Fitting an antibody to a charged site on a cupin domain

How does a binder hold a surface where acids, bases and hydrophobic side chains lie close together? Covering a charge costs it its water, and a partner that attracts one residue may repel its neighbor. Our target, a cupin domain-containing protein from Gammaproteobacteria, poses this problem to an antibody Fv. All the structures and binding effects here are computed, not measured.

The target sequence is: MCSPPSRDLPAATSPHRETLLRSGCAWNGSLYLGYPLGQPQLTVQRLSLAAHERLDWQVHPMPSALYVLKGELRLETRDGAQSTRVLEGEAAGCLMNIIHRLIAGAEPVEALLFHAGVEGMPVGLGERGEMPDA

The starting Fv is: VH: EVQLVESGGGLVQPGGSLRLSCAASGFTSRLIITNWVRQAPGKGLEWVGQIIVILTDVTTHYAESVKGRFTISRDDSKNSLYLQMNSLKTEDTAVYYCARESATSMEIDYWGQGTTVTVSS VL: DIVMTQTPLSLSVTPGQPASISCKSSQSLADSDGYMYVNWVLQKPGQSPQRLIYETSNRASGVPDRFSGSGSGTDFTLKISRVEAEDVGVYYCMQSIGGITFGQGTKLEIK

Predicted structure:
């Protein structure tokens, strides 16, 4: 016989899905040319930044996405020609194979990062070496 | 320990071609930003172009004065970069440097010793 | 293109005296959070260029503390508090935010 103690939880809540991102392009319009070849290895990172803190210039060699939990992020290309803001509750397609950085706004930032990579491939490359999982 | 060595310079007639090489050693990053910078006799430094290598992905950019005539490329097997110069003009006469750019500080932190190109009839 | 204009183009300094070189850009070089990627390089006679200052005011490794950089917006300055004989050469400012461009160079001599 079924005696699921969670029956009252589903009855109080209906399934709800909201698409936050569906794109074949990064936020700057650059096309994702494909997933890397190899054994898939997905990475999800939680990023925490203090107000006005910035990550060093970096590059992701695979399609990636981010979602801002708290605060506001500025994303910008190294040449300064392209930038965007990702507000709390928004998602964005990250740049692939383009040097960029992330900068927190006036308030601290919490965000999730998703990388569609493969085994043995670092999720981020910077001059001081490869960025492992945090 | 980090070292950049240019080679391939020489004398060439206008309209001719020449390929310069830049051999790099002592670098460990797979994000590589390298510039070609030239200096005409008695003149200042002039940026020629750039190659950005991200694992196997390659992006290049060129100064307007050389766009369409010069091509920067990489030999995956030799840790070397090349500057292919076609349709050479007398104003291309210069010492050519390869120079490693820092992704984080946006400066040229390592310079080679240069190789001389002379374009003359 | 961003034009970098240096003044003076030539500077003759008595040993032990200060020197100052100005570099002016054709547009603001501040990035979105106010950092400025203006660099200074020195080319000594017969040598390749070498790094001095990066990010407007940070000395490269091995550069003596008598060298300092400053500036904001479009106006940048390299100062040498006490010039020494080894400081002779040509000083270039450069920017790398909008492609790489160099100033014309400032030749520093000892008199």
């Amino acid at each position: 016989m079924c005696s699921p103690p969670s029956r009252d939880l589903p009855a109080a809540t209906s399934p709800h899905r909201e698409t936050l991102l569906r794109s074949g392009c990064a936020w700057n319009g650059s096309l994702y040319l494909g997933y890397p070849l190899g054994q898939p290895q997905l990475t999800v990172q939680r990023l925490s930044l203090a107000a006005h803190e910035r990550l060093d210039w970096q590059v992701h060699p695979m399609p990636s996405a981010l979602y801002v939990l708290k605060g506001e992020l500025r994303l910008e290309t190294r040449d300064g020609a392209q930038s965007t803001r990702v507000l709390e509750g928004e998602a964005a397609g990250c740049l692939m194979n383009i040097i960029h950085r992330l900068i927190a706004g006036a308030e601290p930032v919490e965000a999730l990062l998703f990388h569609a990579g493969v085994e043995g491939m670092p999720v981020g490359l910077g001059e001081r070496g490869e960025m492992p999982d945090a | 320990e980090v070292q950049l060595v240019e080679s391939g310079g020489g004398l060439v007639q206008p309209g001719g071609s020449l390929r310069l090489s830049c051999a790099a050693s002592g670098f460990t990053s797979r994000l590589i930003i390298t510039n070609w910078v030239r200096q005409a006799p008695g003149k200042g430094l002039e940026w020629v172009g750039q190659i950005i290598v991200i694992l196997t992905d390659v992006t290049t950019h060129y100064a307007e004065s050389v766009k369409g005539r010069f091509t920067i490329s990489r030999d995956d097997s030799k840790n070397s970069l090349y500057l292919q110069m076609n349709s050479l003009k007398t104003e291309d006469t210069a010492v050519y440097y390869c120079a490693r750019e820092s992704a984080t500080s946006m400066e040229i932190d390592y310079w080679g010793q240069g190789t001389t190109v002379t374009v003359s009839s | 293109d961003i034009v970098m204009t240096q003044t003076p183009l030539s500077l003759s300094v008595t040993p032990g005296q200060p020197a100052s070189i100005s570099c002016k850009s054709s547009q603001s070089l501040a990035d979105s959070d106010g950092y400025m990627y203006v660099n200074w390089v020195l080319q000594k006679p017969g040598q390749s260029p070498q790094r001095l200052i990066y990010e407007t005011s940070n000395r490269a490794s091995g550069v003596p503390d008598r060298f300092s950089g400053s500036g904001s917006g479009t106006d940048f300055t390299l100062k040498i508090s006490r010039v020494e004989a080894e400081d002779v050469g040509v000083y270039y400012c450069m920017q790398s935010i909008g492609g790489i461009t160099f100033g014309q160079g400032t030749k520093l001599e000892i008199k």

HC and LC mark the binder's heavy and light chains, each numbered sequentially, and residues without a prefix are the target's. At the start, the first two HC loops cover hydrophobic residues including V59, I99 and L125, while the third meets R78 and E127. The first LC loop faces R54, E76 and R101. We compare each candidate with the reference, the best design so far.

What happens if we replace three acids, with HC D57Y, HC E101W and HC D109K? The candidate scores far below the start. The changes remove HC E101's salt bridge to R78, enlarge the residue against N97 and reverse a charge near E127. The lost bridge may matter, but the binder cannot be placed reliably, and no one change can be blamed.

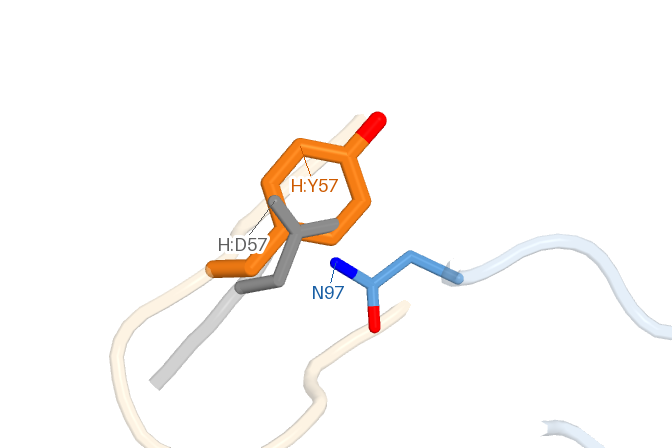
HC D57Y is overlaid on the reference pose near N97, with the old side chain gray, the new one orange and the target blue. Here and below, any dashes link polar atoms that lie close in one sampled model; the text follows the consensus of the predictions, so the two can differ.

How about HC S29Y, HC I33Q and LC D33T? Predicted affinity is far lower. In the reference, HC S29 hydrogen-bonds to the G126 backbone, HC I33 rests on I99, and LC D33 pairs with R54. All are put at risk, though the uncertain pose hides which matters.

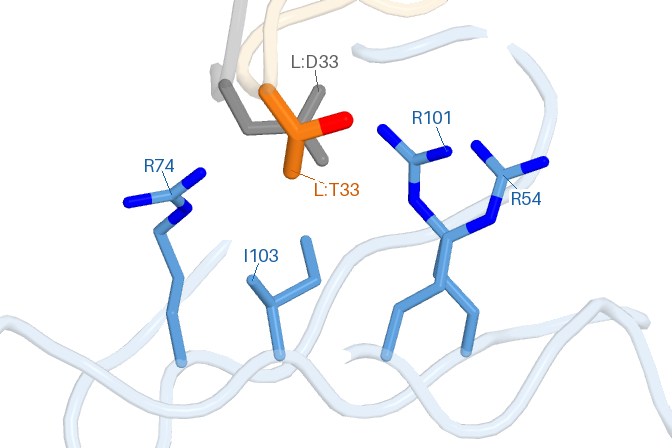
LC D33T is shown with R54, R74, R101 and I103.

Where do HC R30H, HC I54Y and HC E101W take us? The modelled interface deteriorates sharply, leaving no dependable pose. The charges that paired with E130 and R78 are gone, and a ring replaces the isoleucine against V59 and N97. HC E101W appears again, but is never tested alone.

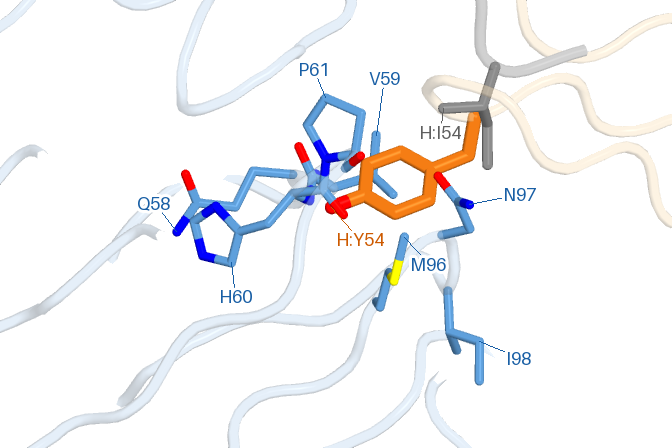
HC I54Y is overlaid on the reference pose near V59, P61 and N97.

What do you expect from HC S102K, LC S32R and LC I97W? This is expected to be a much weaker binder, so the start remains the reference. The serines hydrogen-bonded to E127 and E76, respectively. Bases might seem natural partners for those acids, yet may be too long here; without a trustworthy structure, that is conjecture.

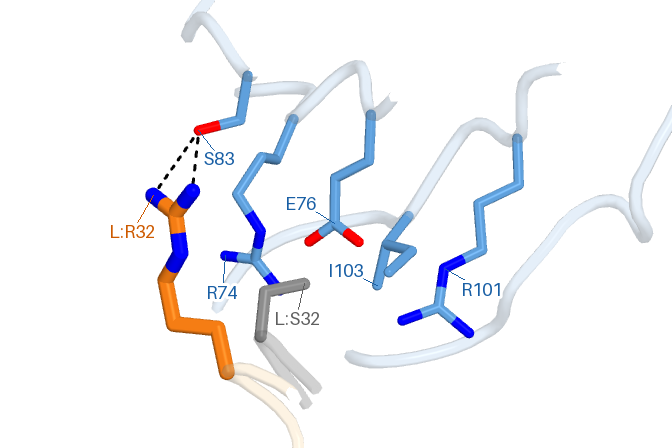
LC S32R is shown with R74, E76 and R101.

And LC I97R on its own? It scores above the start and becomes the reference. Isoleucine only grazed D79. Arginine lies against it, forms a salt bridge with E76 and hydrogen-bonds to the R78 backbone. A long, positive donor seems to suit this acidic stretch, even though HC S29 loses its bond to G126.

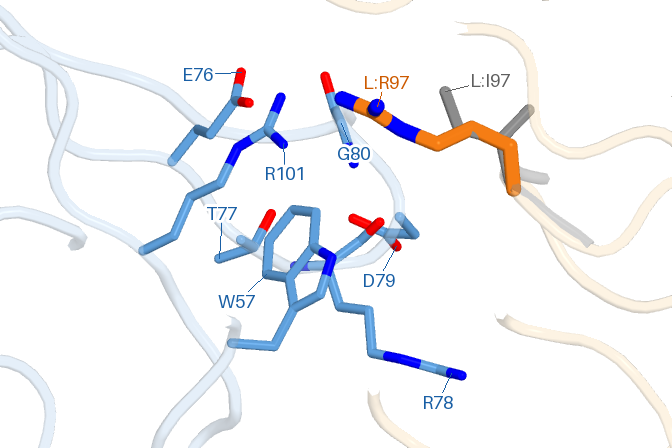
LC I97R is shown with E76, R78, D79 and G80.

What does HC A103V do? Predicted affinity is about the same, and the reference stands. Valine keeps the backbone bond to R78, loses the one to E127, and adds packing against W57 and I99. Losses elsewhere, including the HC R30 bridge to E130, may offset that packing.

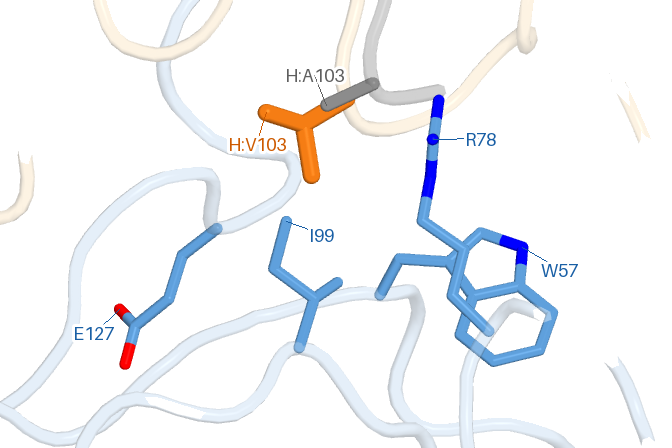
HC A103V is shown with W57, R78, I99 and E127.

What if HC A103V comes with HC D57V and LC D31Y? The modelled interface improves, and all three enter the reference. LC D31 paired with R54 and R101 but sat near the like charge of E76. Tyrosine instead spreads over W57, R78, G80 and R101 and hydrogen-bonds to the R78 backbone. HC V103 packs as before, while HC V57 only brushes N97. The tyrosine offers a plausible explanation, but its contribution is not isolated.

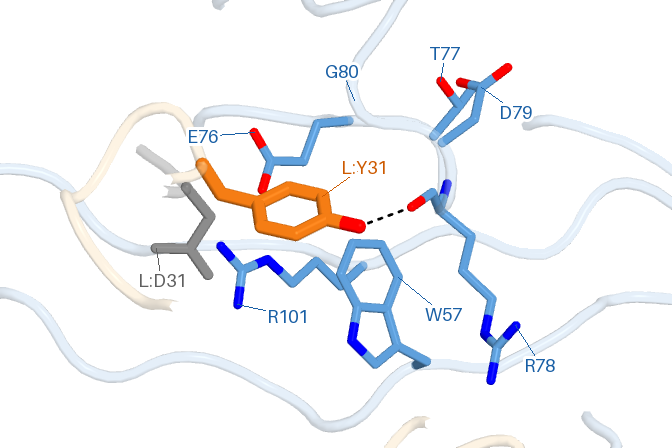
LC D31Y is shown with W57, E76, R78, G80 and R101.

How do HC V57S, LC S96Q and LC R97Y compare? Together they are predicted to destabilize the complex, and are dropped. LC R97, which by now hydrogen-bonds to the D79 backbone, gives way to a ring that scarcely reaches the target. That seems the likeliest cost, since HC S57 still meets N97 and LC Q96 remains peripheral.

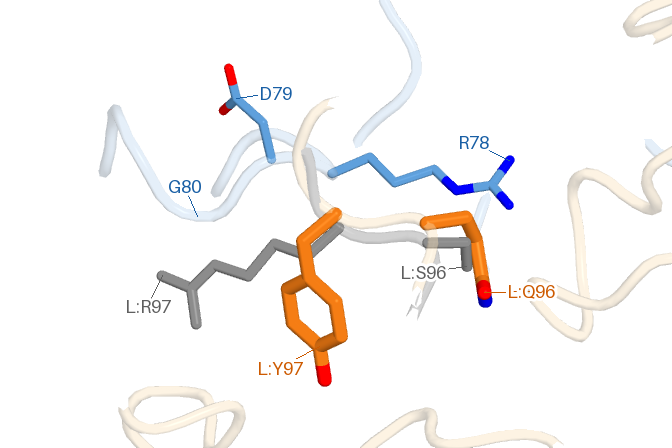
LC R97Y and LC S96Q are shown with R78, D79 and G80.

What follows from LC S96A alone? It scores about level with the reference and is not kept. Both side chains merely skim R78, suggesting that the hydroxyl contributes little.

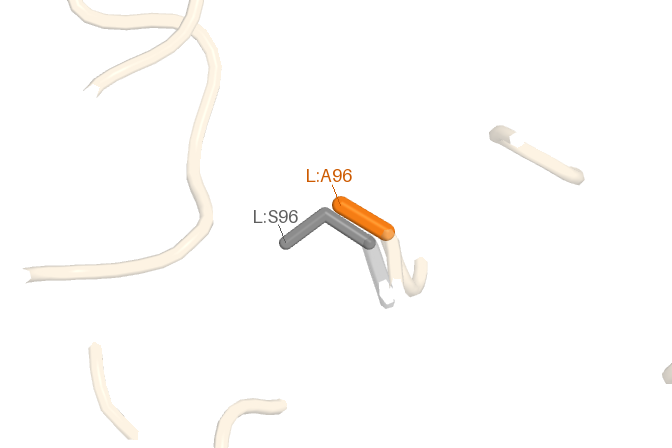
LC S96A is shown with no target residue close enough to draw.

How does LC Y37R fare? It scores below the reference. Tyrosine leaned on W57 and hydrogen-bonded to both W57 and R101. Arginine gives up those contacts and brings positive charge near R54 and R101, probably adding repulsion to the loss.

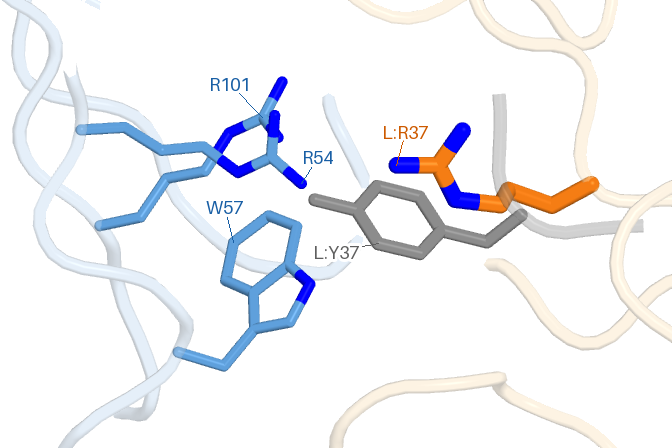
LC Y37R is shown with R54, W57 and R101.

What would you predict for HC T34M? Predicted affinity is higher, making this the new reference. Neither side chain contacts the target consistently, so direct contacts do not explain it. Nearby HC L31 gains packing on V59, I99 and L125, while some other packing, including HC V103 against W57, disappears. Methionine may act by adjusting how the loop sits.

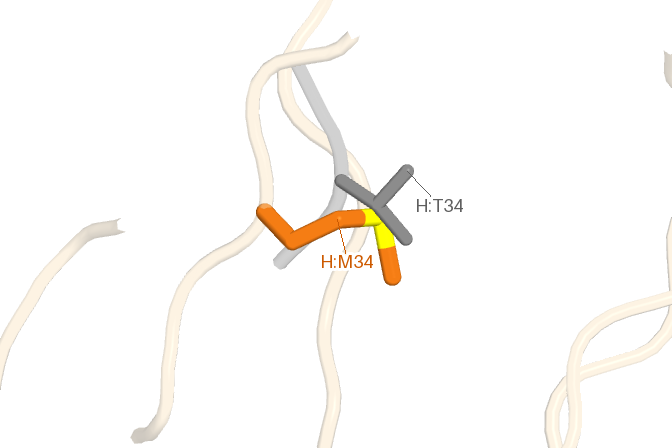
HC T34M is shown with no target residue within drawing range.

What becomes of the complex with HC M106P? The modelled interface deteriorates greatly. Methionine lay against W57 and R78, whereas proline reaches only R78. HC L31 also loses I99 and G126, and HC L55 loses P122. Proline's constrained backbone may disturb the fit well beyond its own position.

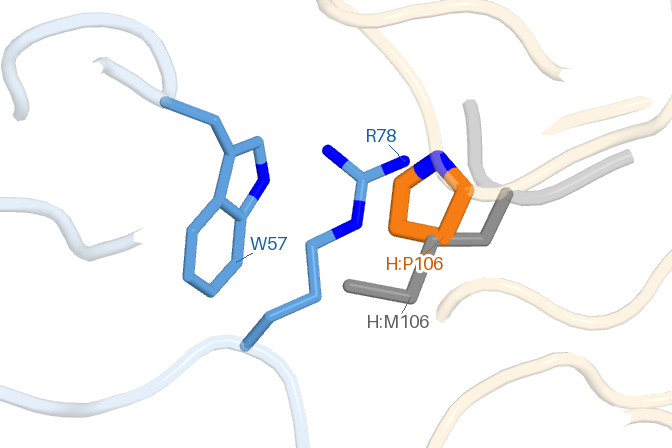
HC M106P is shown with W57 and R78.

Which way do HC D109Y, LC Y31E and LC R97N move the prediction? The candidate is expected to be a far weaker binder. Glutamate retains none of LC Y31's contacts, perhaps being repelled by E76 and D79. The shorter asparagine loses LC R97's bonds to the D79 and G80 backbones. Any relief from removing HC D109's charge near E127 fails to compensate.

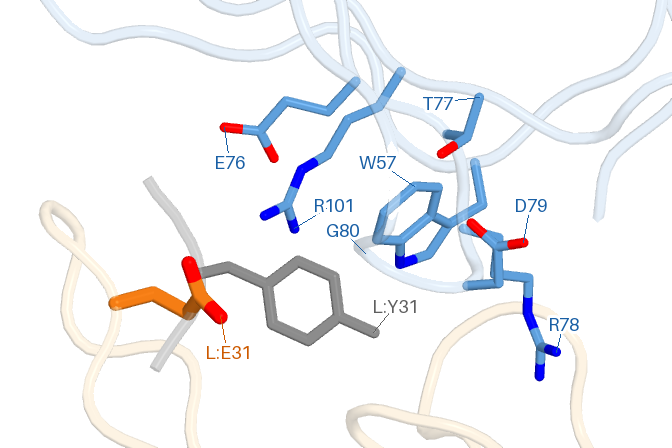
LC Y31E is shown with W57, E76, R78 and D79.

What about HC L31R, LC Y31W and LC S32G? This candidate scores far below the reference, and its placement is unresolved. A charge replaces the leucine on the hydrophobic patch, tryptophan lacks tyrosine's hydroxyl, and glycine removes a side-chain bond to E76. Any of these could contribute.

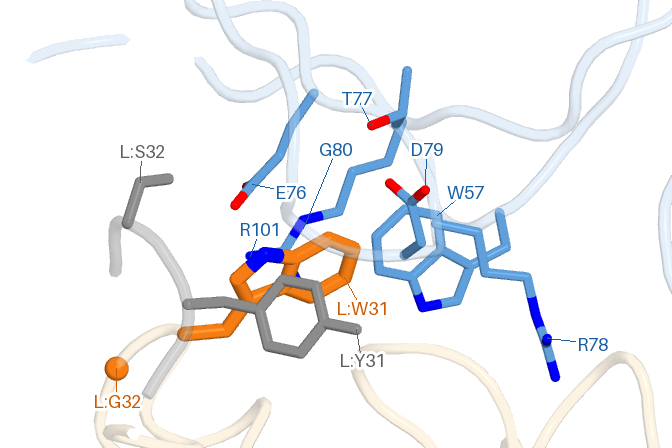
LC Y31W and LC S32G are overlaid on the reference pose near W57, E76 and R78.

How does the site respond to HC I54M? Predicted affinity is essentially unchanged, so the reference stays. Methionine covers V59 and N97 as isoleucine did, with small contact shifts elsewhere. The position appears to accept either hydrophobic shape.

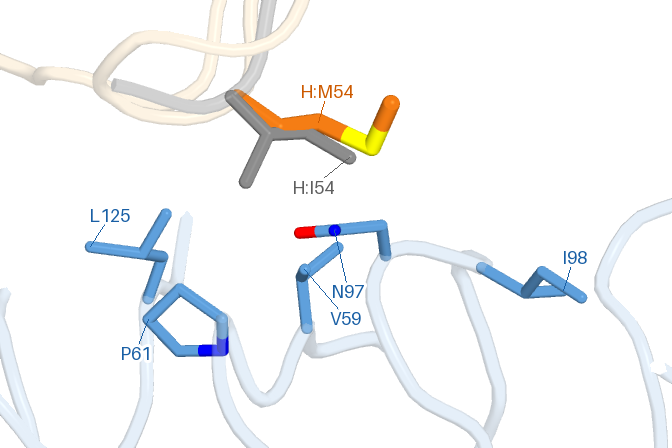
HC I54M is shown with V59, P61 and N97.

The best design overall carries HC T34M, HC D57V, HC A103V, LC D31Y and LC I97R. It scores far above the start, and its interface is predicted with confidence.

Its sequence is: VH: EVQLVESGGGLVQPGGSLRLSCAASGFTSRLIIMNWVRQAPGKGLEWVGQIIVILTVVTTHYAESVKGRFTISRDDSKNSLYLQMNSLKTEDTAVYYCARESVTSMEIDYWGQGTTVTVSS VL: DIVMTQTPLSLSVTPGQPASISCKSSQSLAYSDGYMYVNWVLQKPGQSPQRLIYETSNRASGVPDRFSGSGSGTDFTLKISRVEAEDVGVYYCMQSRGGITFGQGTKLEIK

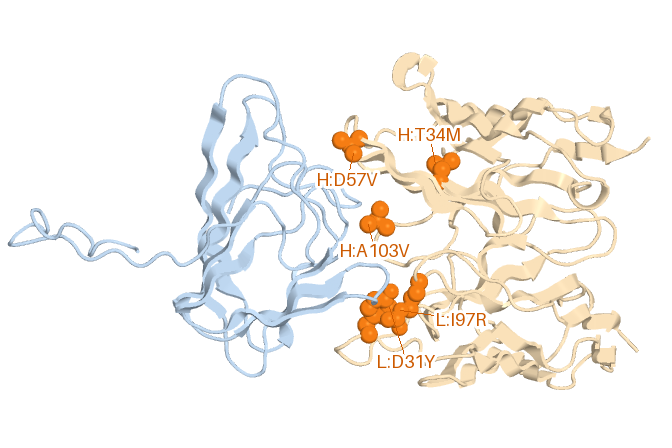
The final complex shows the target in pale blue and the binder in pale orange, with side chains that differ from the start as orange spheres.

What, then, does this target want? The predictions favor hydrophobic side chains at HC 31, 33, 54 and 55 over the patch around V59, P61, I99 and L125, with methionine at HC 34 apparently helping indirectly. They favor methionine at HC 106 against W57 and R78. The best design also keeps HC R30 paired with E130, HC E101 paired with R78, and hydrogen bonds from HC 102 to 104 to R78 and E127.

On the light chain, the predictions favor tyrosines at LC 31 and 37 around W57, and arginine at LC 97 reaching the D79 and G80 backbones, alongside serine at LC 32 for E76 and an acid at LC 33 for R54 and R101. They argue most directly against proline at HC 106 and arginine at LC 37. Less certainly, because the changes came in groups, they discourage removing the remaining salt bridges, putting polar groups on the hydrophobic patch or placing an acid at LC 31.